Designing a minibinder for a Cyclobacteriaceae DUF4440 protein

A tryptophan with acidic side chains for neighbours marks the site on this target, a DUF4440 domain-containing protein from Cyclobacteriaceae. The binder is a helical miniprotein of 87 residues. Every verdict on binding here, like every structure, comes from computation rather than measurement.

Target sequence: MMYRLIIFAFFILLSSTSFSQTSPQSKAESQEILNLINSYSKSRDTKDTVLLKKILTKDIDQLVSSGEWRSGIDTAIKGMMESSTSNPGERTLHVERIRYLSDEVALVDARYEIKNSDGSVRKMWSSFTIVDKKGWKISAIRNMLPAGN

Starting design: SAEEEIDAAKADAYRAQRKMFRKIKDTQARGNTTPGDVEEILKLFDDLLKLADKYEEVAKKHGVDASAKVAEIKEISAEVLSQFLSQ

Here is the predicted structure of the unmutated complex.
Amino acid sequence: MMYRLIIFAFFILLSSTSFSQTSPQSKAESQEILNLINSYSKSRDTKDTVLLKKILTKDIDQLVSSGEWRSGIDTAIKGMMESSTSNPGERTLHVERIRYLSDEVALVDARYEIKNSDGSVRKMWSSFTIVDKKGWKISAIRNMLPAGN
Amino acid sequence: SAEEEIDAAKADAYRAQRKMFRKIKDTQARGNTTPGDVEEILKLFDDLLKLADKYEEVAKKHGVDASAKVAEIKEISAEVLSQFLSQ
């Protein structure tokens, strides 16, 4: 369907250097991963631990921007729930890069923004390592504050 | 559970799609496409079609209509194959 290639122009606007023309292969690969990241974002917004357990690996680890490690799915979910409760700002994730290491492993880099009730915006990078274990699942999360931001 | 069975069948179809796409990409990067390369890619596409049908069947077994998603998987995969075969 030729118009499907044109419809992905919105995705092109989010990744300016690589998306003047979107191939069917690039679209298909991106959509699967975007669905996973959207599920993660939704699970955080709604504090949905059932969805989190479905999309995270049992051995997930997370490094948060304070330098704290959360190792294992139970610790990671507990920390995510505590963080969402303690910092209720509006969270958005914008995927900027997807790098496939194999058919079963990819790196996903996203801009992570938290808009607080006072209008301030906290900006960081979130890097995800995803693995295919009966579907794409998140195996590692690294949250990073850019220097000078 | 029914959700786990559907998700596993869906994942199998997507993995078959990624495997076919990787073989196409690797073949193009190497150059000098051989009849054996084409045969392998056609086999991977056939495997994908079977797994996409399996996903639809598993979903239907549990009362879930996956026909639109299955059609999308097949259409995109066929387009990629067509582009490869045309050069």
């Amino acid at each position: 369907m030729m118009y499907r290639l044109i419809i992905f122009a919105f995705f092109i606007l989010l990744s300016s250097t690589s998306f003047s023309q979107t191939s069917p292969q690039s679209k298909a690969e991106s959509q699967e991963i975007l669905n996973l990241i959207n599920s993660y974002s939704k699970s955080r917004d709604t504090k949905d631990t059932v969805l989190l357990k479905k999309i995270l690996t049992k051995d997930i680890d997370q490094l948060v921007s304070s330098g704290e490690w959360r190792s294992g799915i139970d610790t990671a979910i507990k920390g995510m729930m505590e963080s969402s409760t303690s910092n209720p700002g509006e969270r958005t994730l914008h995927v900027e890069r997807i790098r496939y290491l194999s058919d079963e492993v990819a790196l996903v880099d996203a801009r992570y923004e938290i808009k607080n009730s006072d209008g301030s915006v906290r900006k960081m990078w979130s890097s995800f390592t995803i693995v295919d274990k009966k579907g794409w699942k998140i195996s590692a999360i690294r949250n990073m504050l850019p220097a000078g931001n | 559970s029914a959700e786990e069975e559907i998700d596993a069948a869906k994942a199998d179809a997507y993995r078959a799609q990624r495997k076919m796409f990787r073989k196409i990409k690797d073949t193009q990067a190497r150059g000098n496409t051989t009849p054996g390369d084409v045969e392998e890619i056609l086999k991977l596409f056939d495997d994908l079609l079977k797994l996409a049908d399996k996903y639809e069947e598993v979903a239907k077994k549990h009362g879930v209509d996956a026909s639109a998603k299955v059609a999308e998987i097949k259409e995109i995969s066929a387009e990629v194959l067509s582009q490869f075969l045309s050069q």

In the starting model, binder helix 1 supplies most of the interface. Its R18 lies against that tryptophan, target W136, and forms salt bridges with target E32 and D132. Binder R15 pairs with target E104 and D132, binder R22 with target D103, and binder E3 and D7 with target K54. Binder helix 3 rests on target P24, Q25 and A28. Each trial mutates the incumbent, the best design so far, and is compared with it.

1. Problem: What do A11→Y, Q17→L and R22→Y do to binder helix 1? Solution: The variant is a poorer predicted binder and is set aside. It has no reliable placement, so its contacts are unknown. Tyrosine cannot reproduce the salt bridge from R22 to target D103, and may crowd target K134 where A11 sat, but neither cause is isolated.

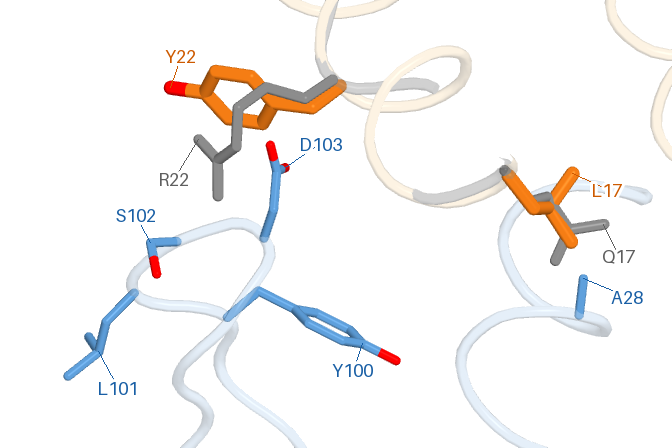
R22→Y and Q17→L on the incumbent's pose near target A28, Y100, S102 and D103, with old side chains gray, new ones orange and target residues blue. Only one of the repeated predictions is pictured each time, with dashes for its possible hydrogen bonds; a bond that most other predictions lack is treated as absent in the text.

2. Problem: How does K25→Q, in helix 1, fare alone? Solution: The predicted effect is negative, and the incumbent stays. The mutation removes a positive charge, but lysine and glutamine both merely graze target Q25, so the contacts do not explain the decline.

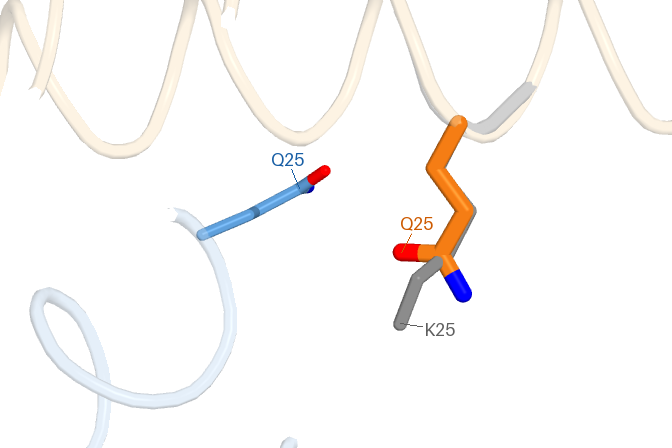
Binder K25→Q beside target Q25.

3. Problem: What follows from E3→Q and D7→E in helix 1, with E75→K in helix 3? Solution: The set is predicted to be neutral and is not kept. Binder positions 3 and 7 lose their salt bridges to target K54, position 75 stays out of steady contact, and binder K25 settles against target Q25. The K54 pairing appears dispensable, unless other changes offset its loss.

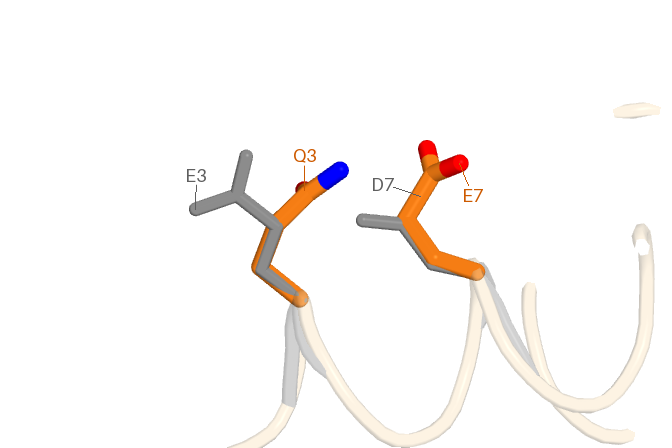
E3→Q and D7→E, with no target residue near enough to draw.

4. Problem: How do F21→W and R22→Y in helix 1 combine with E75→P in helix 3? Solution: Predicted binding is about unchanged, so the incumbent remains. The binder adopts a different pose. Its residue 21 leaves target Q25 and E29 for P24, while its residue 22 trades the salt bridge with target D103 for packing along Y100, L101 and S102 and a hydrogen bond to the Y100 backbone. Binder P75 makes no steady contact, although proline can distort a helix.

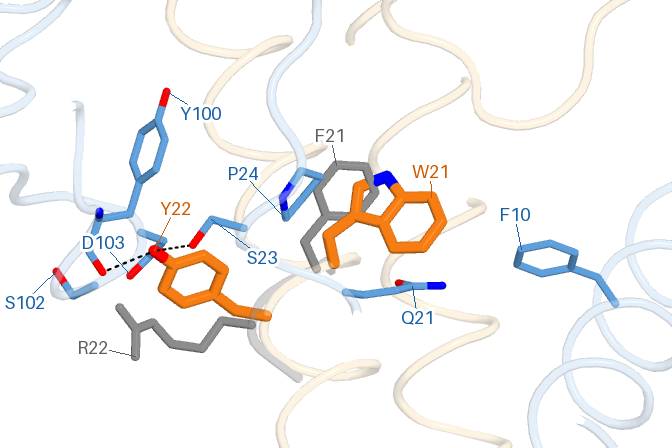
R22→Y and F21→W with target residues including P24, Y100, S102 and D103.

5. Problem: What happens with R15→H in helix 1, plus E72→Y and E79→D in helix 3? Solution: The modelled interface deteriorates sharply, and no dependable pose emerges. Histidine is shorter than arginine and mostly uncharged, so it probably cannot sustain the salt bridges to target E104 and D132. The other mutations may contribute: binder E79 lay against target P24, though E72 had no steady partner.

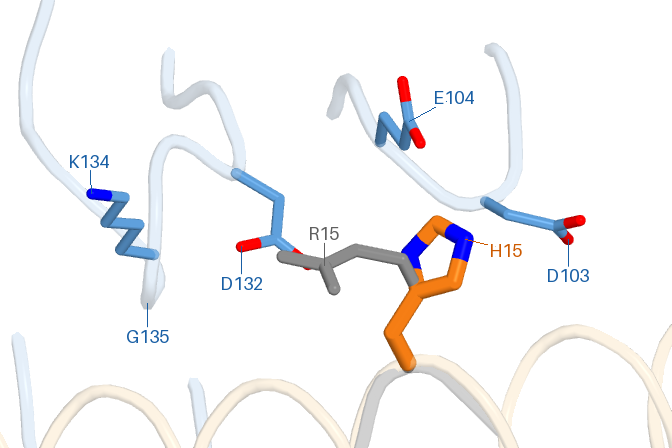
R15→H on the incumbent's pose, near target E104, D132 and K134.

6. Problem: What is the effect of R18→N in helix 1 with I76→V in helix 3? Solution: The pair is predicted to be strongly deleterious, leaving the binder's position uncertain. Asparagine lacks the charge and reach with which R18 engaged target E32, D132, W136 and the D103 backbone. Valine also trims the side chain that met target A28, so the blame cannot be divided.

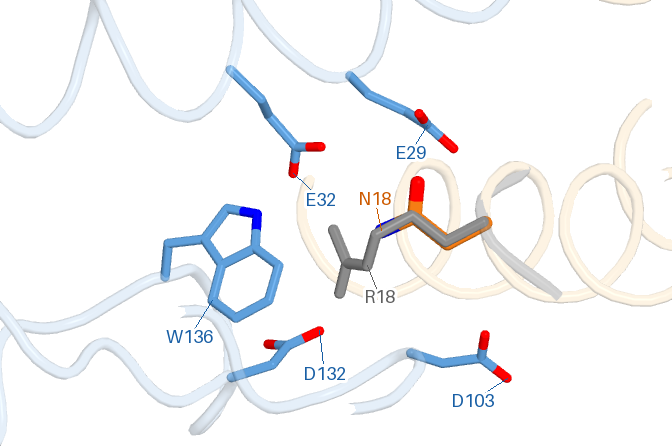
R18→N on the incumbent's pose, among target E32, D103, D132 and W136.

7. Problem: Where do A11→G in helix 1 and E79→I in helix 3 lead? Solution: They give a poorer predicted binder. In a shifted pose, binder I79 retains target P24 and adds I12, and binder E3 gains packing against target K54. Binder G11, however, only brushes target K134 and G135. Losing alanine's methyl group may cost both packing and helix stability.

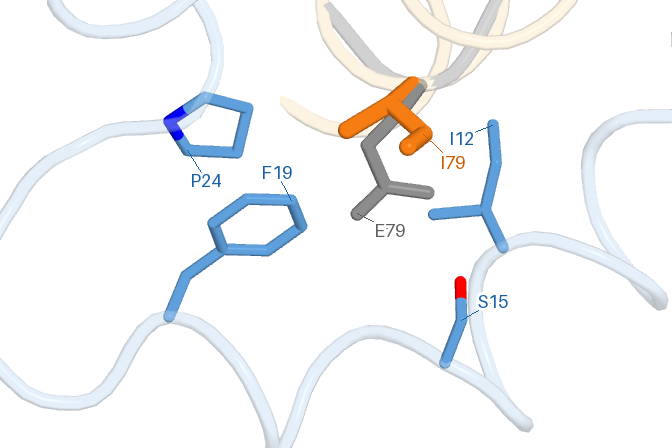
E79→I with target I12, S15, F19 and P24.

8. Problem: How does the design respond to D7→Y and A11→K in helix 1? Solution: The modelled interface deteriorates. Binder Y7 hydrogen-bonds to target D132 and the G135 backbone, and binder K11 pairs with target E29 and D132. But the pose shifts, breaking the salt bridges from binder E3, R15 and R18 to target K54, D132 and E32, respectively. The newcomers seem to compete for an acidic patch that the arginines already serve.

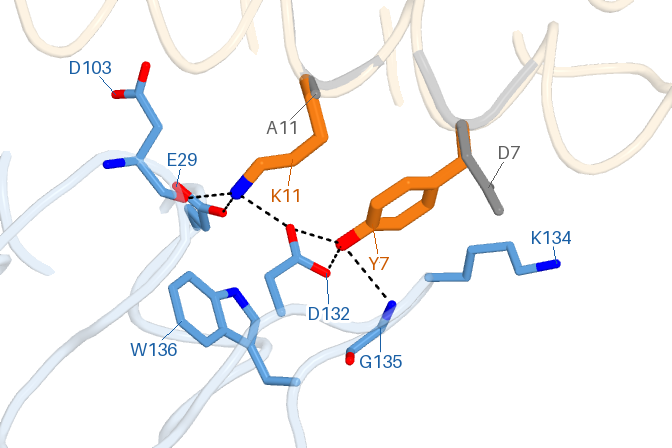
A11→K and D7→Y with target E29, D103, D132, K134 and G135.

9. Problem: What comes of A11→T and Y14→H, both in helix 1? Solution: The predicted effect is negative, and the variant cannot be placed with confidence. Threonine branches near the backbone and may fit less well than alanine beside target K134, while histidine offers target E32 a smaller ring. Either could be responsible.

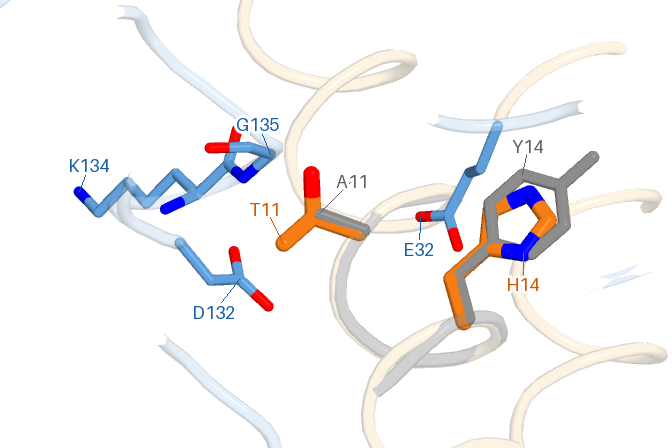
A11→T and Y14→H on the incumbent's pose, near target E32, D132 and K134.

10. Problem: What if helix 1 takes A11→V and R22→E? Solution: The result is a far poorer predicted binder, with no trustworthy pose. Glutamate puts a negative charge where arginine paired with target D103, making repulsion plausible. Valine adds bulk beside target K134 and may share the blame.

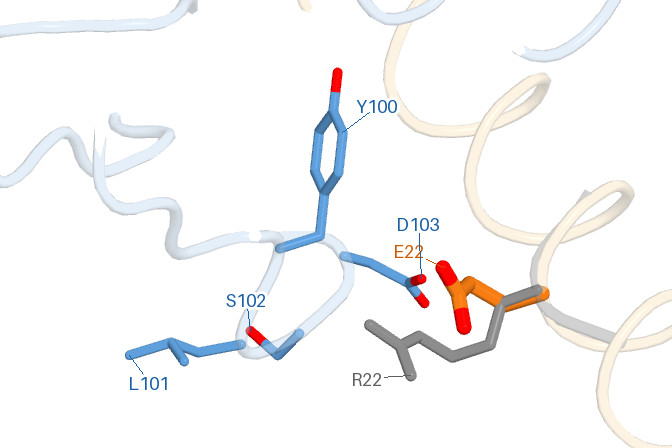
R22→E on the incumbent's pose, beside target Y100, L101, S102 and D103.

11. Problem: What does R18→K do on its own? Solution: It is predicted to be strongly deleterious, and the model finds no convincing placement. Lysine keeps the positive charge, so charge alone is insufficient. Arginine's flat guanidinium group donates hydrogen bonds in several directions, which probably lets it join target D132 and the D103 backbone while lying against W136.

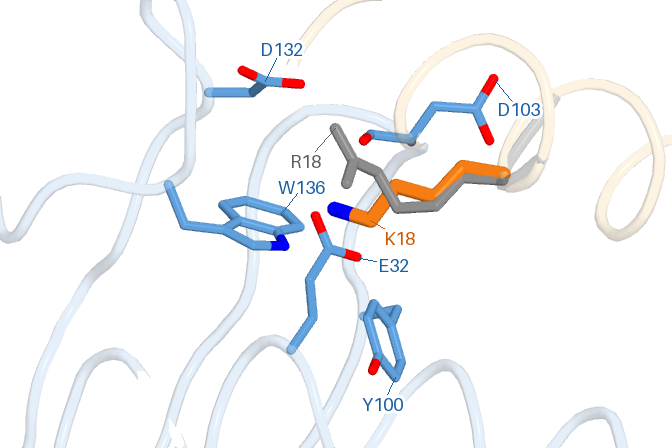
R18→K on the incumbent's pose, among target E32, D103, D132 and W136.

12. Problem: And if Y14→F accompanies R18→K? Solution: The predicted effect is again strongly negative, with the pose unresolved. Removing the hydroxyl from the binder ring beside target E32 does not make up for the missing arginine.

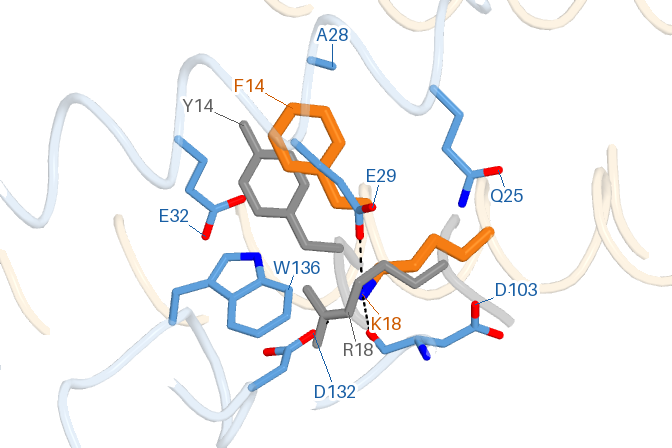
R18→K and Y14→F with target residues including E29, E32, D132 and W136.

13. Problem: How do R18→Y and F21→Y in helix 1 fare with E75→A in helix 3? Solution: The modelled interface deteriorates severely, and its geometry is uncertain. Binder residue 21 gains a hydroxyl where it met target Q25 and E29, and E75 had no steady contact to lose. The likeliest cause, given trial 11, is replacing R18, here with an uncharged ring.

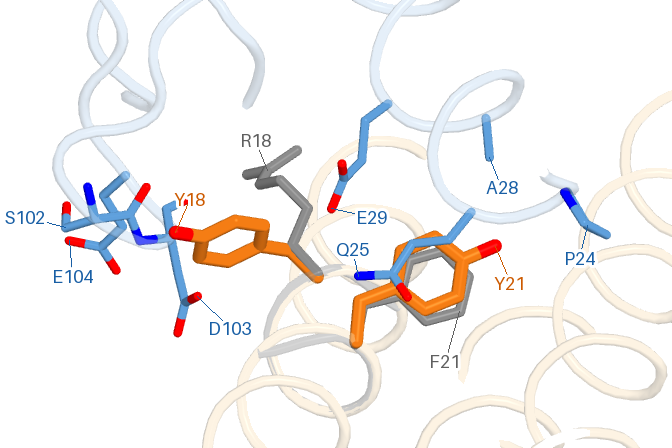
R18→Y and F21→Y on the incumbent's pose, near target Q25, E29, D103 and E104.

14. Problem: What does Q17→R, in helix 1, do to the starting design? Solution: The modelled interface improves, and this variant becomes the incumbent. Glutamine had no lasting partner, whereas arginine forms a salt bridge with target E32, against which binder R18 now also packs. A long, positive side chain seems to suit this acidic edge of the site.

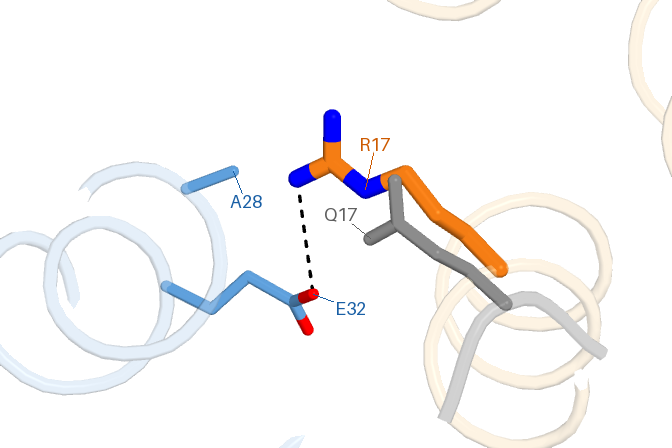
Q17→R with target A28 and E32.

15. Problem: With R17 in place, what do R22→H in helix 1 and I76→W in helix 3 bring? Solution: The pair is predicted to be beneficial, and both are carried forward. Binder H22 exchanges the salt bridge with target D103 for a hydrogen bond and rests against Y100. Where binder I76 only skimmed target P24 and A28 in the incumbent, W76 spreads across target Q25, A28 and E29. As the pose shifts, binder R18 meets target Y100 and binder K19 meets target D103, while binder R17 loses its bridge to target E32. Broader packing may outweigh the lost charge pairs, though neither mutation is tested alone.

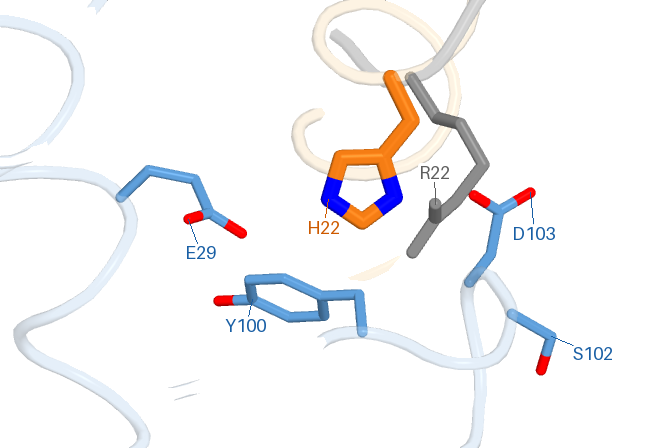
R22→H with target E29, Y100, S102 and D103.

16. Problem: How does this incumbent take D7→E, Y14→L and K25→Q, all in helix 1? Solution: The variant is a better predicted binder and takes over, mutations and all. Binder E7 just grazes target K134, and binder L14 keeps the packing against target E32. With another shift in pose, binder Q25 and Q28 hydrogen-bond to the backbone of target F19, and binder I24 leans on that residue. Binder R18 gives up its salt bridge to target E32 and contacts E29. Engaging the F19 loop may explain the gain, but K25→Q alone is deleterious in trial 2, so any benefit from it appears to depend on context.

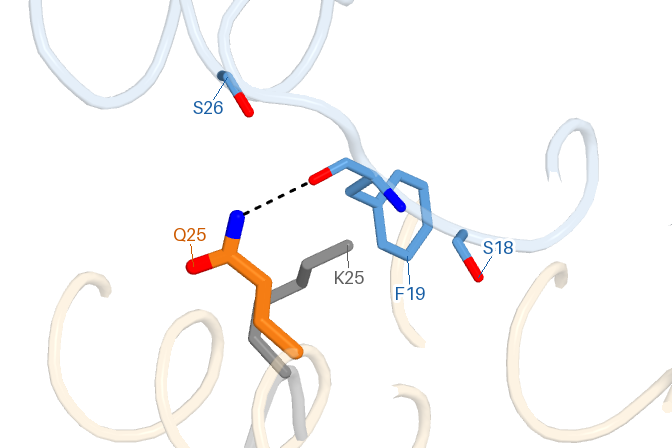
Binder K25→Q with target S18, F19 and S26.

17. Problem: What results from H22→R in helix 1 together with L48→A in helix 2? Solution: The predicted effect is negative, and the incumbent holds. Binder R22 regains its salt bridge to target D103, and binder R17 pairs with target E29, but the pose moves and binder F21, I24 and Q25 lose their hold on target F19. That loss may matter more than the added charge pairs. Position 48 has no steady target contact, though shrinking it could alter the binder's own packing.

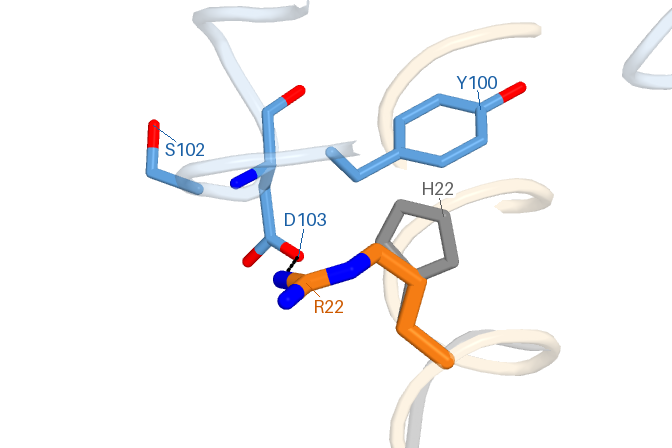
H22→R with target Y100, S102 and D103.

The best design is that of trial 16, a far better predicted binder than the start, with a confidently modelled interface. It carries D7→E, Y14→L, Q17→R, R22→H, K25→Q and I76→W.

Final design: SAEEEIEAAKADALRARRKMFHKIQDTQARGNTTPGDVEEILKLFDDLLKLADKYEEVAKKHGVDASAKVAEIKEWSAEVLSQFLSQ

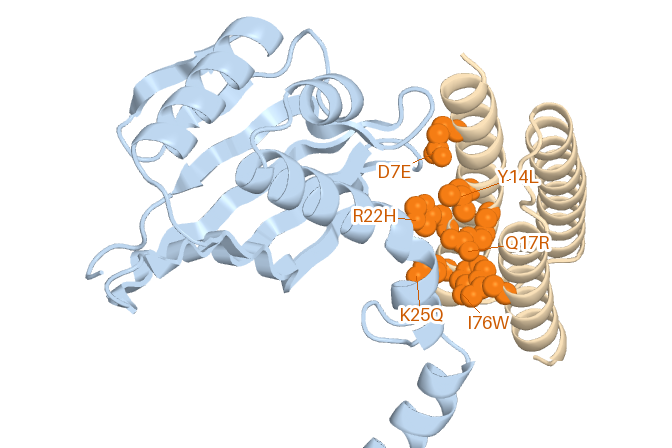
The final complex, with the target pale blue, the binder pale orange and side chains that differ from the start as orange spheres.

The predictions favor, above all, arginine at binder position 18, where it pairs with target D132, bonds to the D103 backbone and lies against E29, Y100 and W136. Even lysine is a much poorer substitute in the model. They also favor keeping binder R15 beside target E104 and D132, and alanine at position 11 against target K134, although these positions change only alongside others.

Around that centre, the favored design relies on packing and hydrogen bonds. It has histidine at 22 by target Y100 and D103, tryptophan at 76 across target Q25, A28 and E29, and leucine at 14 against target E32, which also pairs with binder K69. Nonpolar binder F21, I24 and V80 gather around target F19, while binder Q25 and Q28 bond to its backbone. Arginine at 17 is predicted to help when introduced, though its salt bridge does not persist.

The predictions argue against replacing R18 and, less firmly, against an acid at 22 or any of the tested substitutes for A11. They also discourage adding salt bridges when the accompanying shift pulls the binder's arginines from their partners or lifts helix 1 away from target F19.